# Mutations in a minibinder designed against Pseudonocardia thioredoxin

The binder covered a largely hydrophobic, helical patch on a thioredoxin from Pseudonocardia, bordered by arginines and by the target's N-terminal segment. All structures and binding outcomes described here were predicted, and none came from experiment.

Target sequence: MARTRIRELVVVHDARCATCSRIAQELPGCVTVRVRARSCREPRLAEIYPNLPADVAGCWVPAVGVVRTDGQVRWWPGMRGVLGIAPVLRPGSLPVAVRLLREAVAARR

Starting binder, 75 residues: DLSEFFRRLFEEYEYYERRYGRDEGDEEGRERRLFFLLRFYIRAYRYYDEENEEEYRLFKELERRIIRILDKLEQ

Predicted structure:
Amino acid sequence: MARTRIRELVVVHDARCATCSRIAQELPGCVTVRVRARSCREPRLAEIYPNLPADVAGCWVPAVGVVRTDGQVRWWPGMRGVLGIAPVLRPGSLPVAVRLLREAVAARR
Amino acid sequence: DLSEFFRRLFEEYEYYERRYGRDEGDEEGRERRLFFLLRFYIRAYRYYDEENEEEYRLFKELERRIIRILDKLEQ
């Protein structure tokens, strides 16, 4: 039954995009684990997260990283981030989380 | 060979898919179906046994269906 639990979520977004910041500010209230916000423009991000997808590292699309307690990170780029968020959602927060992710994805244009 | 919990969960899932699985005609319908499927995903994620081949296959099929909807919403 028990899989390795989720320790935290990482949201990778473009910090230079003012409209992209909302998910970093509001997603913590929607979930039961810590949310760490990271910018795709950080110069050593790929050293911190060696399996970070290239299109996320290049600021083409935001992503949700699911960090498990064993240290492994699974990346969910774009709207697929909802699957990363879903297991740790607070009751009633699903529509808000989906909206936040849609806004972040749309802002990357 | 499914656990009793997982069998019941997927019976409920299949029931709702037959009744509401065509709610993809517009964006609102796609969102409604997304929310139904995500509720099943959350429950299945918690309880599926990765070493049970049938449960794993069913869970991954649910995941793929959700990804398909999410990709359409991103377009």
């Amino acid at each position: 039954m028990a899989r390795t639990r989720i320790r935290e979520l990482v949201v990778v977004h473009d910090a230079r995009c003012a409209t992209c910041s909302r998910i970093a500010q509001e997603l913590p209230g929607c979930v039961t684990v810590r949310v760490r916000a990271r910018s795709c423009r950080e110069p050593r991000l790929a050293e911190i997260y060696p399996n970070l997808p290239a299109d996320v590292a290049g600021c083409w699309v935001p992503a949700v990283g699911v960090v498990r307690t064993d240290g492994q990170v699974r990346w969910w780029p774009g709207m697929r981030g909802v699957l990363g968020i879903a297991p740790v959602l607070r009751p009633g927060s699903l529509p808000v989380a989906v909206r936040l992710l849609r806004e972040a994805v749309a802002a990357r244009r | 060979d499914l656990s009793e919990f997982f069998r019941r969960l997927f019976e409920e899932y299949e029931y709702y898919e037959r009744r509401y699985g065509r709610d993809e005609g517009d964006e609102e319908g796609r969102e409604r179906r997304l929310f139904f499927l995500l509720r099943f995903y959350i429950r299945a994620y918690r309880y599926y046994d990765e070493e049970n081949e049938e449960e794993y296959r069913l869970f991954k099929e649910l995941e793929r269906r959700i990804i398909r909807i999410l990709d359409k919403l991103e377009q």

Binder helices 2 and 3 laid nonpolar side chains against target Met79, Val82, Leu83, Ala86 and Leu94, while acidic binder residues paired with target Arg3, Arg74, Arg80 and Arg102. Each variant was built on and compared with the reference, the best design at that point, beginning with the starting binder.

## Leu38 to Met and Ile42 to Asn

Predicted affinity was essentially unchanged, and neither mutation was kept. In helix 2, the flexible Met38 preserved leucine's contacts with target Val82 and Leu94 and added Leu83, whereas polar Asn42 only grazed Ala86, on which isoleucine had rested. Binder Glu63 also lost hold of target Arg74 and Trp76. Gains and losses may have cancelled.

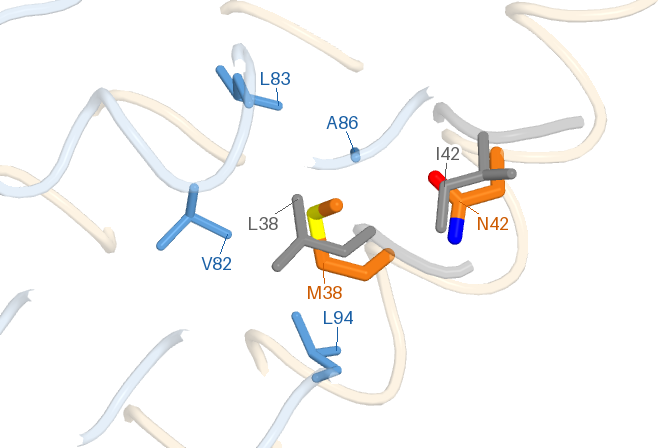
Leu38 to Met and Ile42 to Asn near target Val82, Leu83, Ala86 and Leu94, with old side chains gray, new ones orange and target residues blue. Only one of the repeated predictions is pictured each time, with dashes for its possible hydrogen bonds; some don't hold up in repeat predictions, and the text doesn't count them.

## Tyr45 to Ser, Glu63 to Asp and Leu73 to Phe

This variant was a poorer predicted binder. Ser45, in helix 2, still touched target Pro87 but lacked tyrosine's backbone hydrogen bond to Arg3. In helix 3, the shorter Asp63 gave up the Arg74 salt bridge and most contact with Trp76. Phe73 gained packing on target Arg102, and binder Arg46 formed new hydrogen bonds to the target backbone, apparently without compensating.

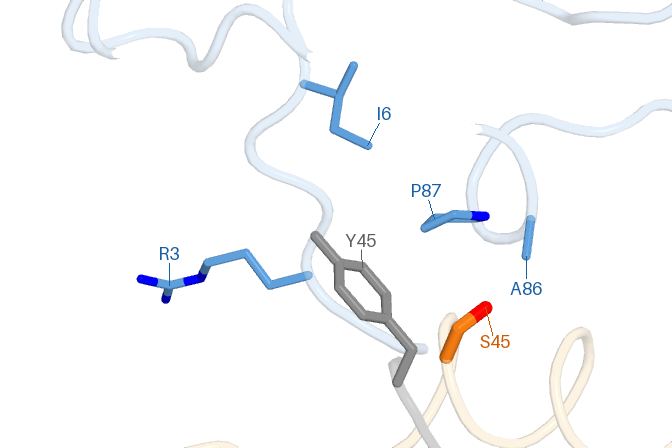
Tyr45 to Ser beside target Arg3, Ile6, Ala86 and Pro87.

## Glu50 to Leu, Glu63 to Leu and Asp71 to Glu

Predicted binding was weaker. The two leucines removed salt bridges to target Arg3 and Arg74: Leu50, in the loop between helices 2 and 3, found no lasting partner, and Leu63 traded Trp76 for Leu83. Glu71, in helix 3, kept the bridge to Arg80. Binder Tyr48 also lost its hydrogen bond to Arg3, so the combined loss of polar contacts may have been responsible.

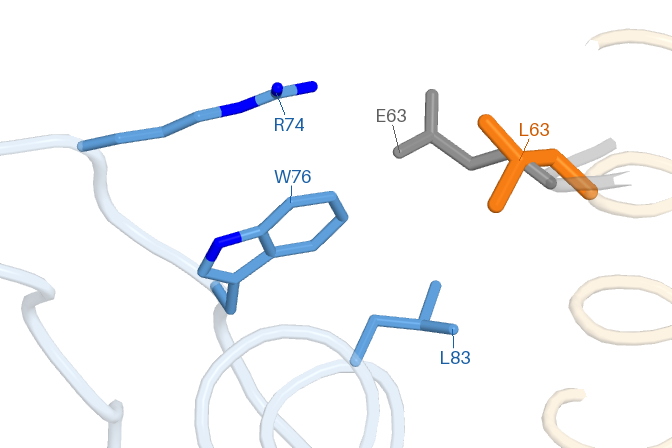
Glu63 to Leu with target Arg74, Trp76 and Leu83.

## Tyr41 to Arg, Ile67 to Asp and Glu74 to Lys

Predicted affinity decreased sharply, and the binder could not be placed reliably. Tyr41 in helix 2 and Ile67 in helix 3 had both covered target Leu83, while Glu74, further along helix 3, had hydrogen-bonded to the Met79 backbone. Burying charges on a nonpolar patch is costly, a likely explanation, although the individual effects could not be separated.

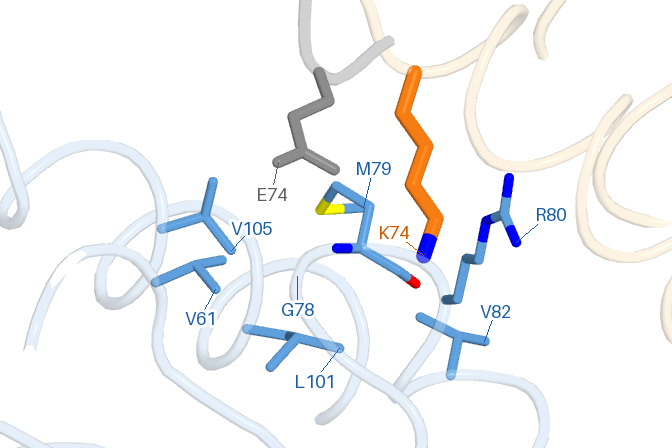
Glu74 to Lys near target Gly78, Met79, Arg80 and Val105, with the variant laid onto the reference pose.

## Glu27 to Gln, Glu63 to Tyr and Glu74 to Ser

The variant came out far behind in the prediction. Neutral Gln27, in helix 2, lost the salt bridge to target Arg102. Tyr63 lay against Trp76 and Leu83 but could not pair with Arg74, and the short Ser74 forfeited the Met79 hydrogen bond and packing on Val105. Removing three acids at once probably suited this arginine-rich surface poorly.

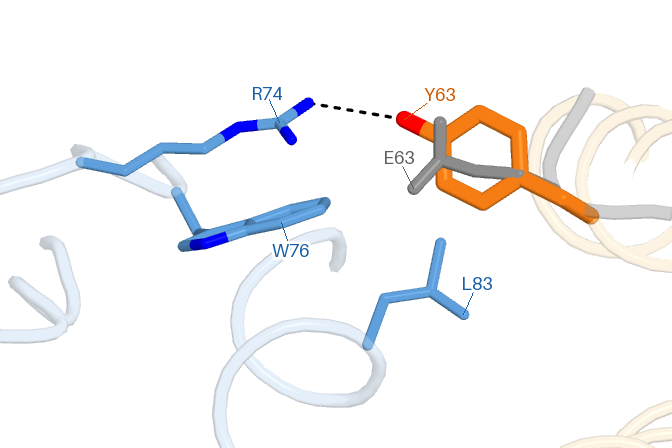
Glu63 to Tyr among target Arg74, Trp76 and Leu83.

## Phe35 to Glu, Tyr41 to Asp and Leu70 to Gly

These mutations were predicted to weaken binding greatly, and no dependable binding mode emerged. Phe35, in helix 2, had covered target Leu94, Pro95 and Val98, and Leu70, in helix 3, had covered Met79, Val82 and Leu83. Replacing two aromatic rings with acids probably dismantled the hydrophobic contact, and glycine may also have loosened helix 3.

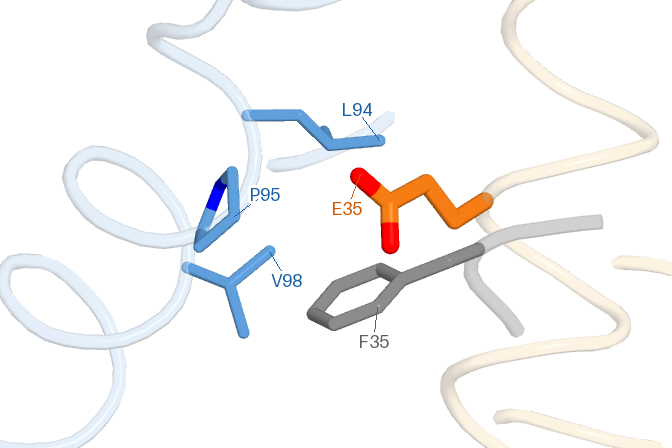
Phe35 to Glu facing target Leu94, Pro95 and Val98, with the variant superposed on the reference pose.

## Leu38 to Phe and Glu63 to Val

Predicted affinity decreased. Phe38 added target Leu83 and Ala86 to leucine's contacts, while Val63 lost Arg74 and Trp76 and only brushed Leu83. The rigid ring may have crowded the patch, or valine, a modest helix former, may have been too short to contribute.

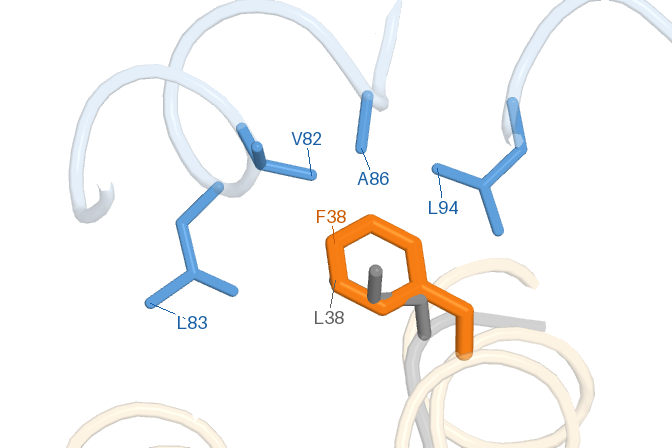
Leu38 to Phe against target Val82, Leu83, Ala86 and Leu94.

## Phe5 to Arg and Tyr48 to Gly

This pair came out ahead in the prediction, and both mutations entered the reference. Position 5, in helix 1, made no persistent target contact before or after. In the loop, Tyr48 had packed on and hydrogen-bonded to target Arg3, whereas Gly48 lightly touched Met1. The new reference had binder Tyr45 and Phe59 against Met1, so glycine may have made room for the target's N-terminus. An indirect contribution from Arg5 could not be excluded.

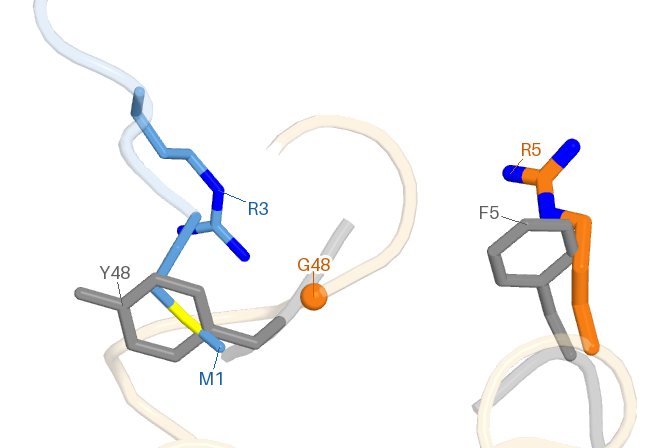
Tyr48 to Gly and Phe5 to Arg, shown with target Met1 and Arg3.

## Leu38 to Arg, Tyr45 to Phe and Leu70 to Ile

Predicted binding was much weaker, and the binder's placement became uncertain. Arginine put a charge where Leu38 had met target Val82 and Leu94, plausibly the main cost. The other changes, removing a hydroxyl near target Met1 and Pro87 and introducing a β-branched side chain near Met79, were chemically milder but were not tested alone.

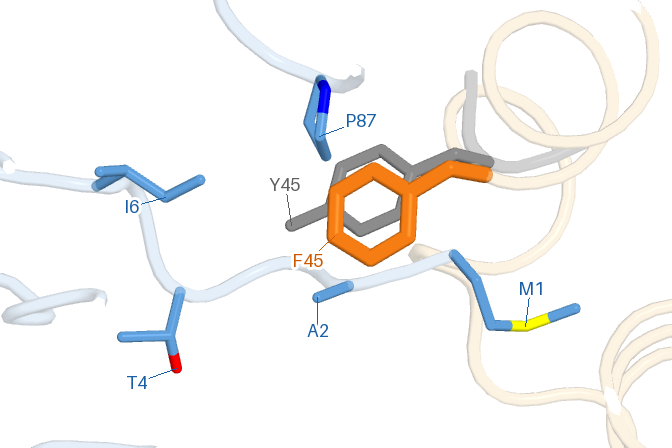
Tyr45 to Phe near target Met1, Ala2 and Pro87, with the variant overlaid on the reference pose.

## Tyr41 to Arg, Ile42 to Val and Leu70 to Glu

The variant was a far poorer predicted binder, with no trustworthy model of the complex. Arg41 and Glu70 introduced charges at positions that had both covered target Leu83, probably a greater disturbance than trimming Ile42 beside Ala86.

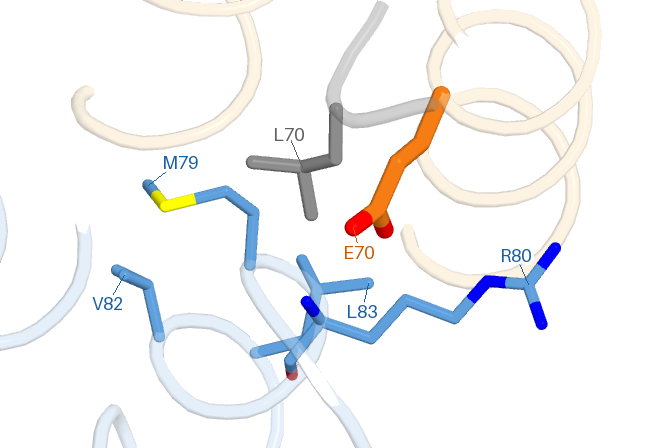
Leu70 to Glu with target Met79, Arg80, Val82 and Leu83.

## Glu55 to Lys and Ile67 to Met

Predicted affinity fell steeply. In helix 3, Met67 packed on target Arg80 and Leu83 as isoleucine had, and Lys55 lost only a faint contact with Met1. The contacts did not explain so large a drop.

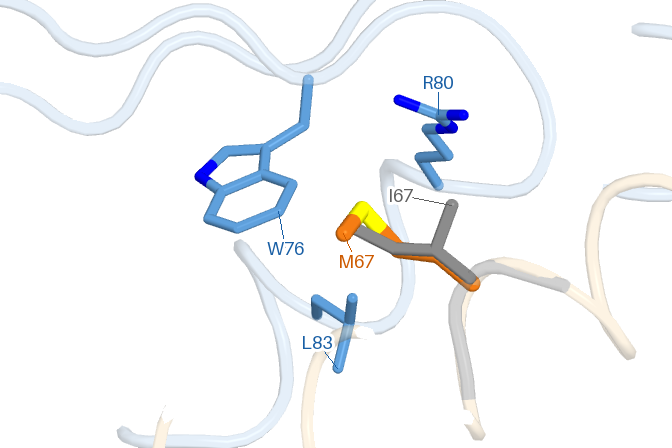
Ile67 to Met beside target Trp76, Arg80 and Leu83.

## Glu27 to Arg, Glu31 to Gln and Tyr45 to Thr

Predicted binding held about level, and the reference was retained. Both helix 2 salt bridges to target Arg102 disappeared, and Arg27 brought a like charge close to it, suggesting that these exposed pairs were dispensable here. Thr45 kept the Pro87 contact and the backbone hydrogen bond with Met1, which needs no particular side chain. New contacts from binder Ile42 and Arg46 may have offset the losses.

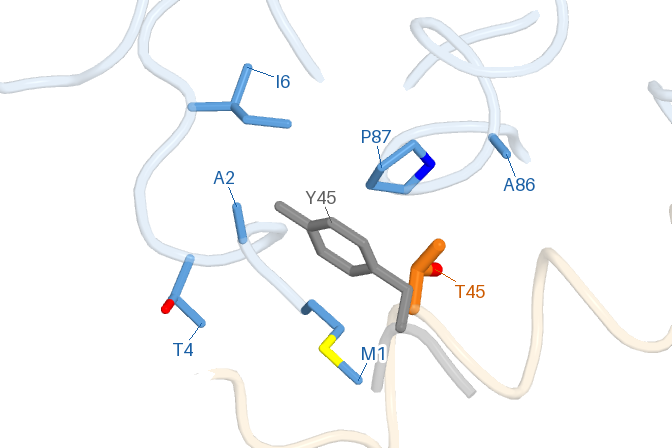
Tyr45 to Thr near target Met1, Ala2, Ala86 and Pro87.

## Glu31 to Gln, Ile42 to Met and Glu74 to His

The prediction showed little change, so these mutations were not adopted. Gln31 lost target Arg102, and His74 surrendered glutamate's Met79 contacts and a salt bridge to Arg108. In possible compensation, the longer Met42 reached Leu89 as well as Ala86, and the binder loop gained hydrogen bonds with the backbone of Met1 and Arg3.

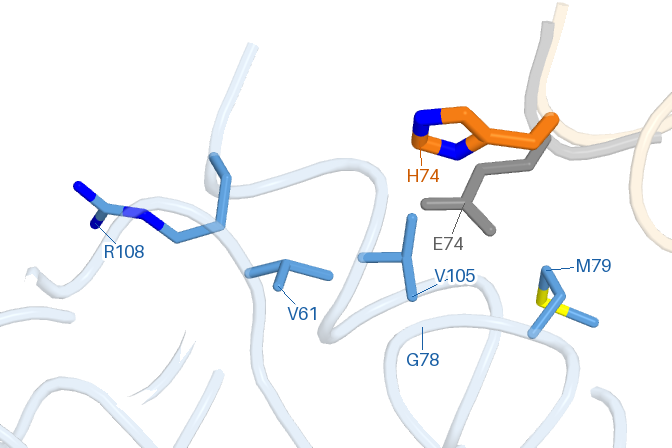
Glu74 to His near target Gly78, Met79, Val105 and Arg108.

## Ile42 to Met, Glu55 to Pro and Phe59 to Tyr

This combination was predicted to weaken binding. Met42 extended its packing from target Ala86 to Leu89 and Leu94, but Pro55 and Tyr59 both lost contact with Met1. Since Met42 had been tolerated earlier, the helix 3 changes were the likelier cause: proline can distort a helix, and tyrosine added polarity to a hydrophobic contact.

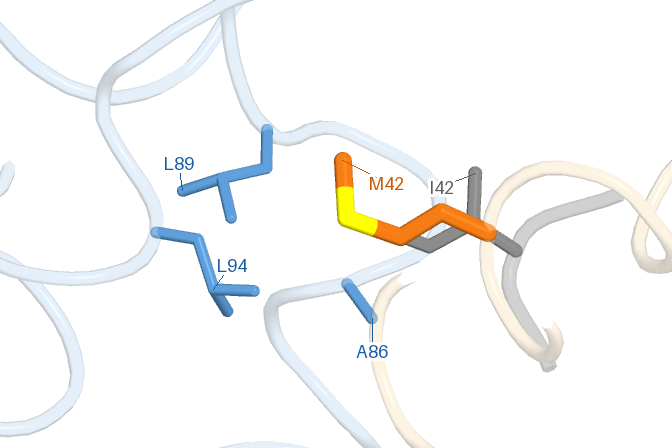
Ile42 to Met with target Ala86, Leu89 and Leu94.

## Tyr56 to Leu, Ile67 to Tyr and Leu73 to Tyr

The variant came out behind in the prediction. All three helix 3 positions gained packing: Leu56 on target Met1, Tyr67 on Trp76 and Tyr73 on Arg102. However, binder Glu63 lost Trp76 and Glu74 lost its Arg108 bridge. The bulky rings may have displaced neighbours without improving the fit.

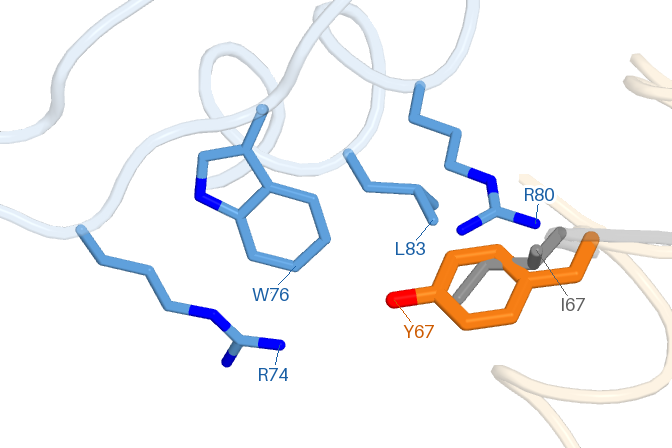
Ile67 to Tyr among target Arg74, Trp76, Arg80 and Leu83.

## Lys60 to Met, Glu63 to Gln and Leu70 to Ala

Predicted affinity increased, and all three helix 3 mutations were carried forward. Met60 made no lasting contact but removed a positive charge from beside target Arg74. Gln63 gave up the Arg74 salt bridge while packing on Trp76 and Leu83. The small, helix-favoring Ala70 kept only Met79, and binder Leu34 now met Val82. Relieved repulsion and a closer fit were both plausible, but neither was isolated.

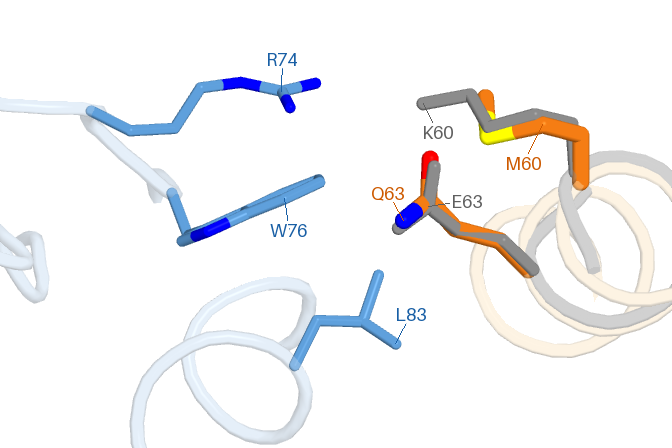
Glu63 to Gln and Lys60 to Met near target Arg74, Trp76 and Leu83.

## Glu27 to Val, Leu34 to Met and Glu50 to Lys

The result was a poorer predicted binder. Met34, in helix 2, kept target Val82 and added Val98, while Val27 lost the Arg102 salt bridge. Lys50 kept Met1 but lost Ala2. Because Glu27 had been replaced once without net cost, the charge reversal near the target's basic N-terminal segment may have mattered more.

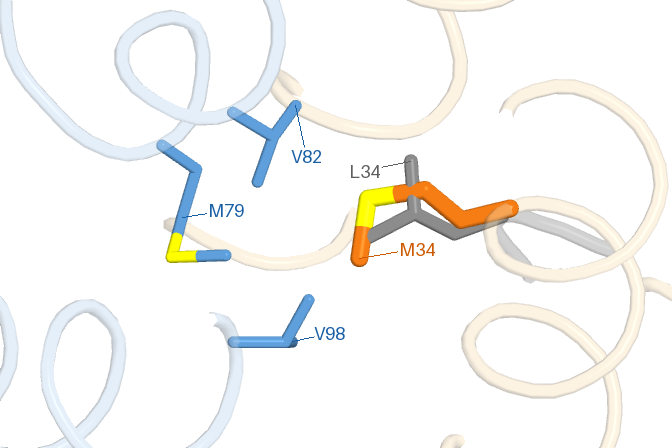
Leu34 to Met against target Met79, Val82 and Val98.

## The resulting design

The best design combined Phe5 to Arg, Tyr48 to Gly, Lys60 to Met, Glu63 to Gln and Leu70 to Ala. It was a better predicted binder than the starting design, with a confidently modelled interface.

Final sequence: DLSERFRRLFEEYEYYERRYGRDEGDEEGRERRLFFLLRFYIRAYRYGDEENEEEYRLFMELQRRIIRIADKLEQ

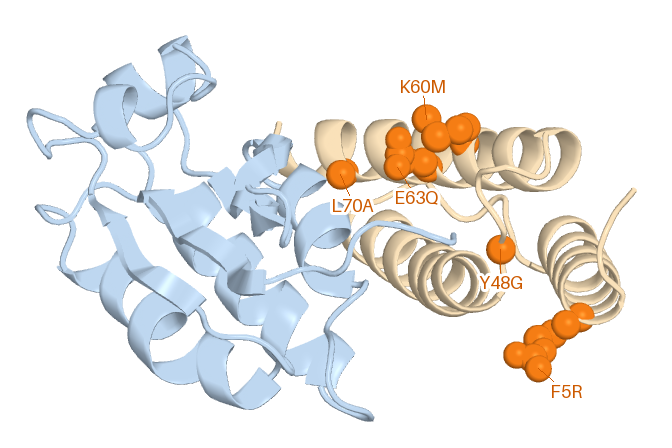
The whole final complex, with the target pale blue, the binder pale orange and side chains differing from the start as orange spheres.

## What the predictions favored

Because mutations always came in groups, preferences at single positions remained inferences. The predictions favored nonpolar coverage of target Val82, Leu83, Ala86 and Leu94, carried by aromatic rings at binder positions 35 and 41, leucine or methionine at 38, and isoleucine at 66 and 67. Alanine sufficed at 70. Every variant with a charge at 35, 38, 41, 67 or 70 lost its reliable pose, and extra bulk at 38, 67 or 73 brought no predicted benefit.

Around the target's N-terminus, they favored Gly48, Glu50 and Phe59, with Tyr45 or Thr45 hydrogen-bonding through the backbone to Met1. Near target Arg74, neutral Met60 and Gln63 were preferred together, whereas variants with Asp, Leu, Val or Tyr at 63 fell behind. An acid at 71 stayed paired with target Arg80, and Glu74 hydrogen-bonded to Met79, although one variant tolerated histidine there. The salt bridges to Arg102 appeared less important. Overall, the predictions favored a close-fitting hydrophobic centre with an acidic or neutral rim, and disfavored buried charge and lysine at positions 50, 55 and 74.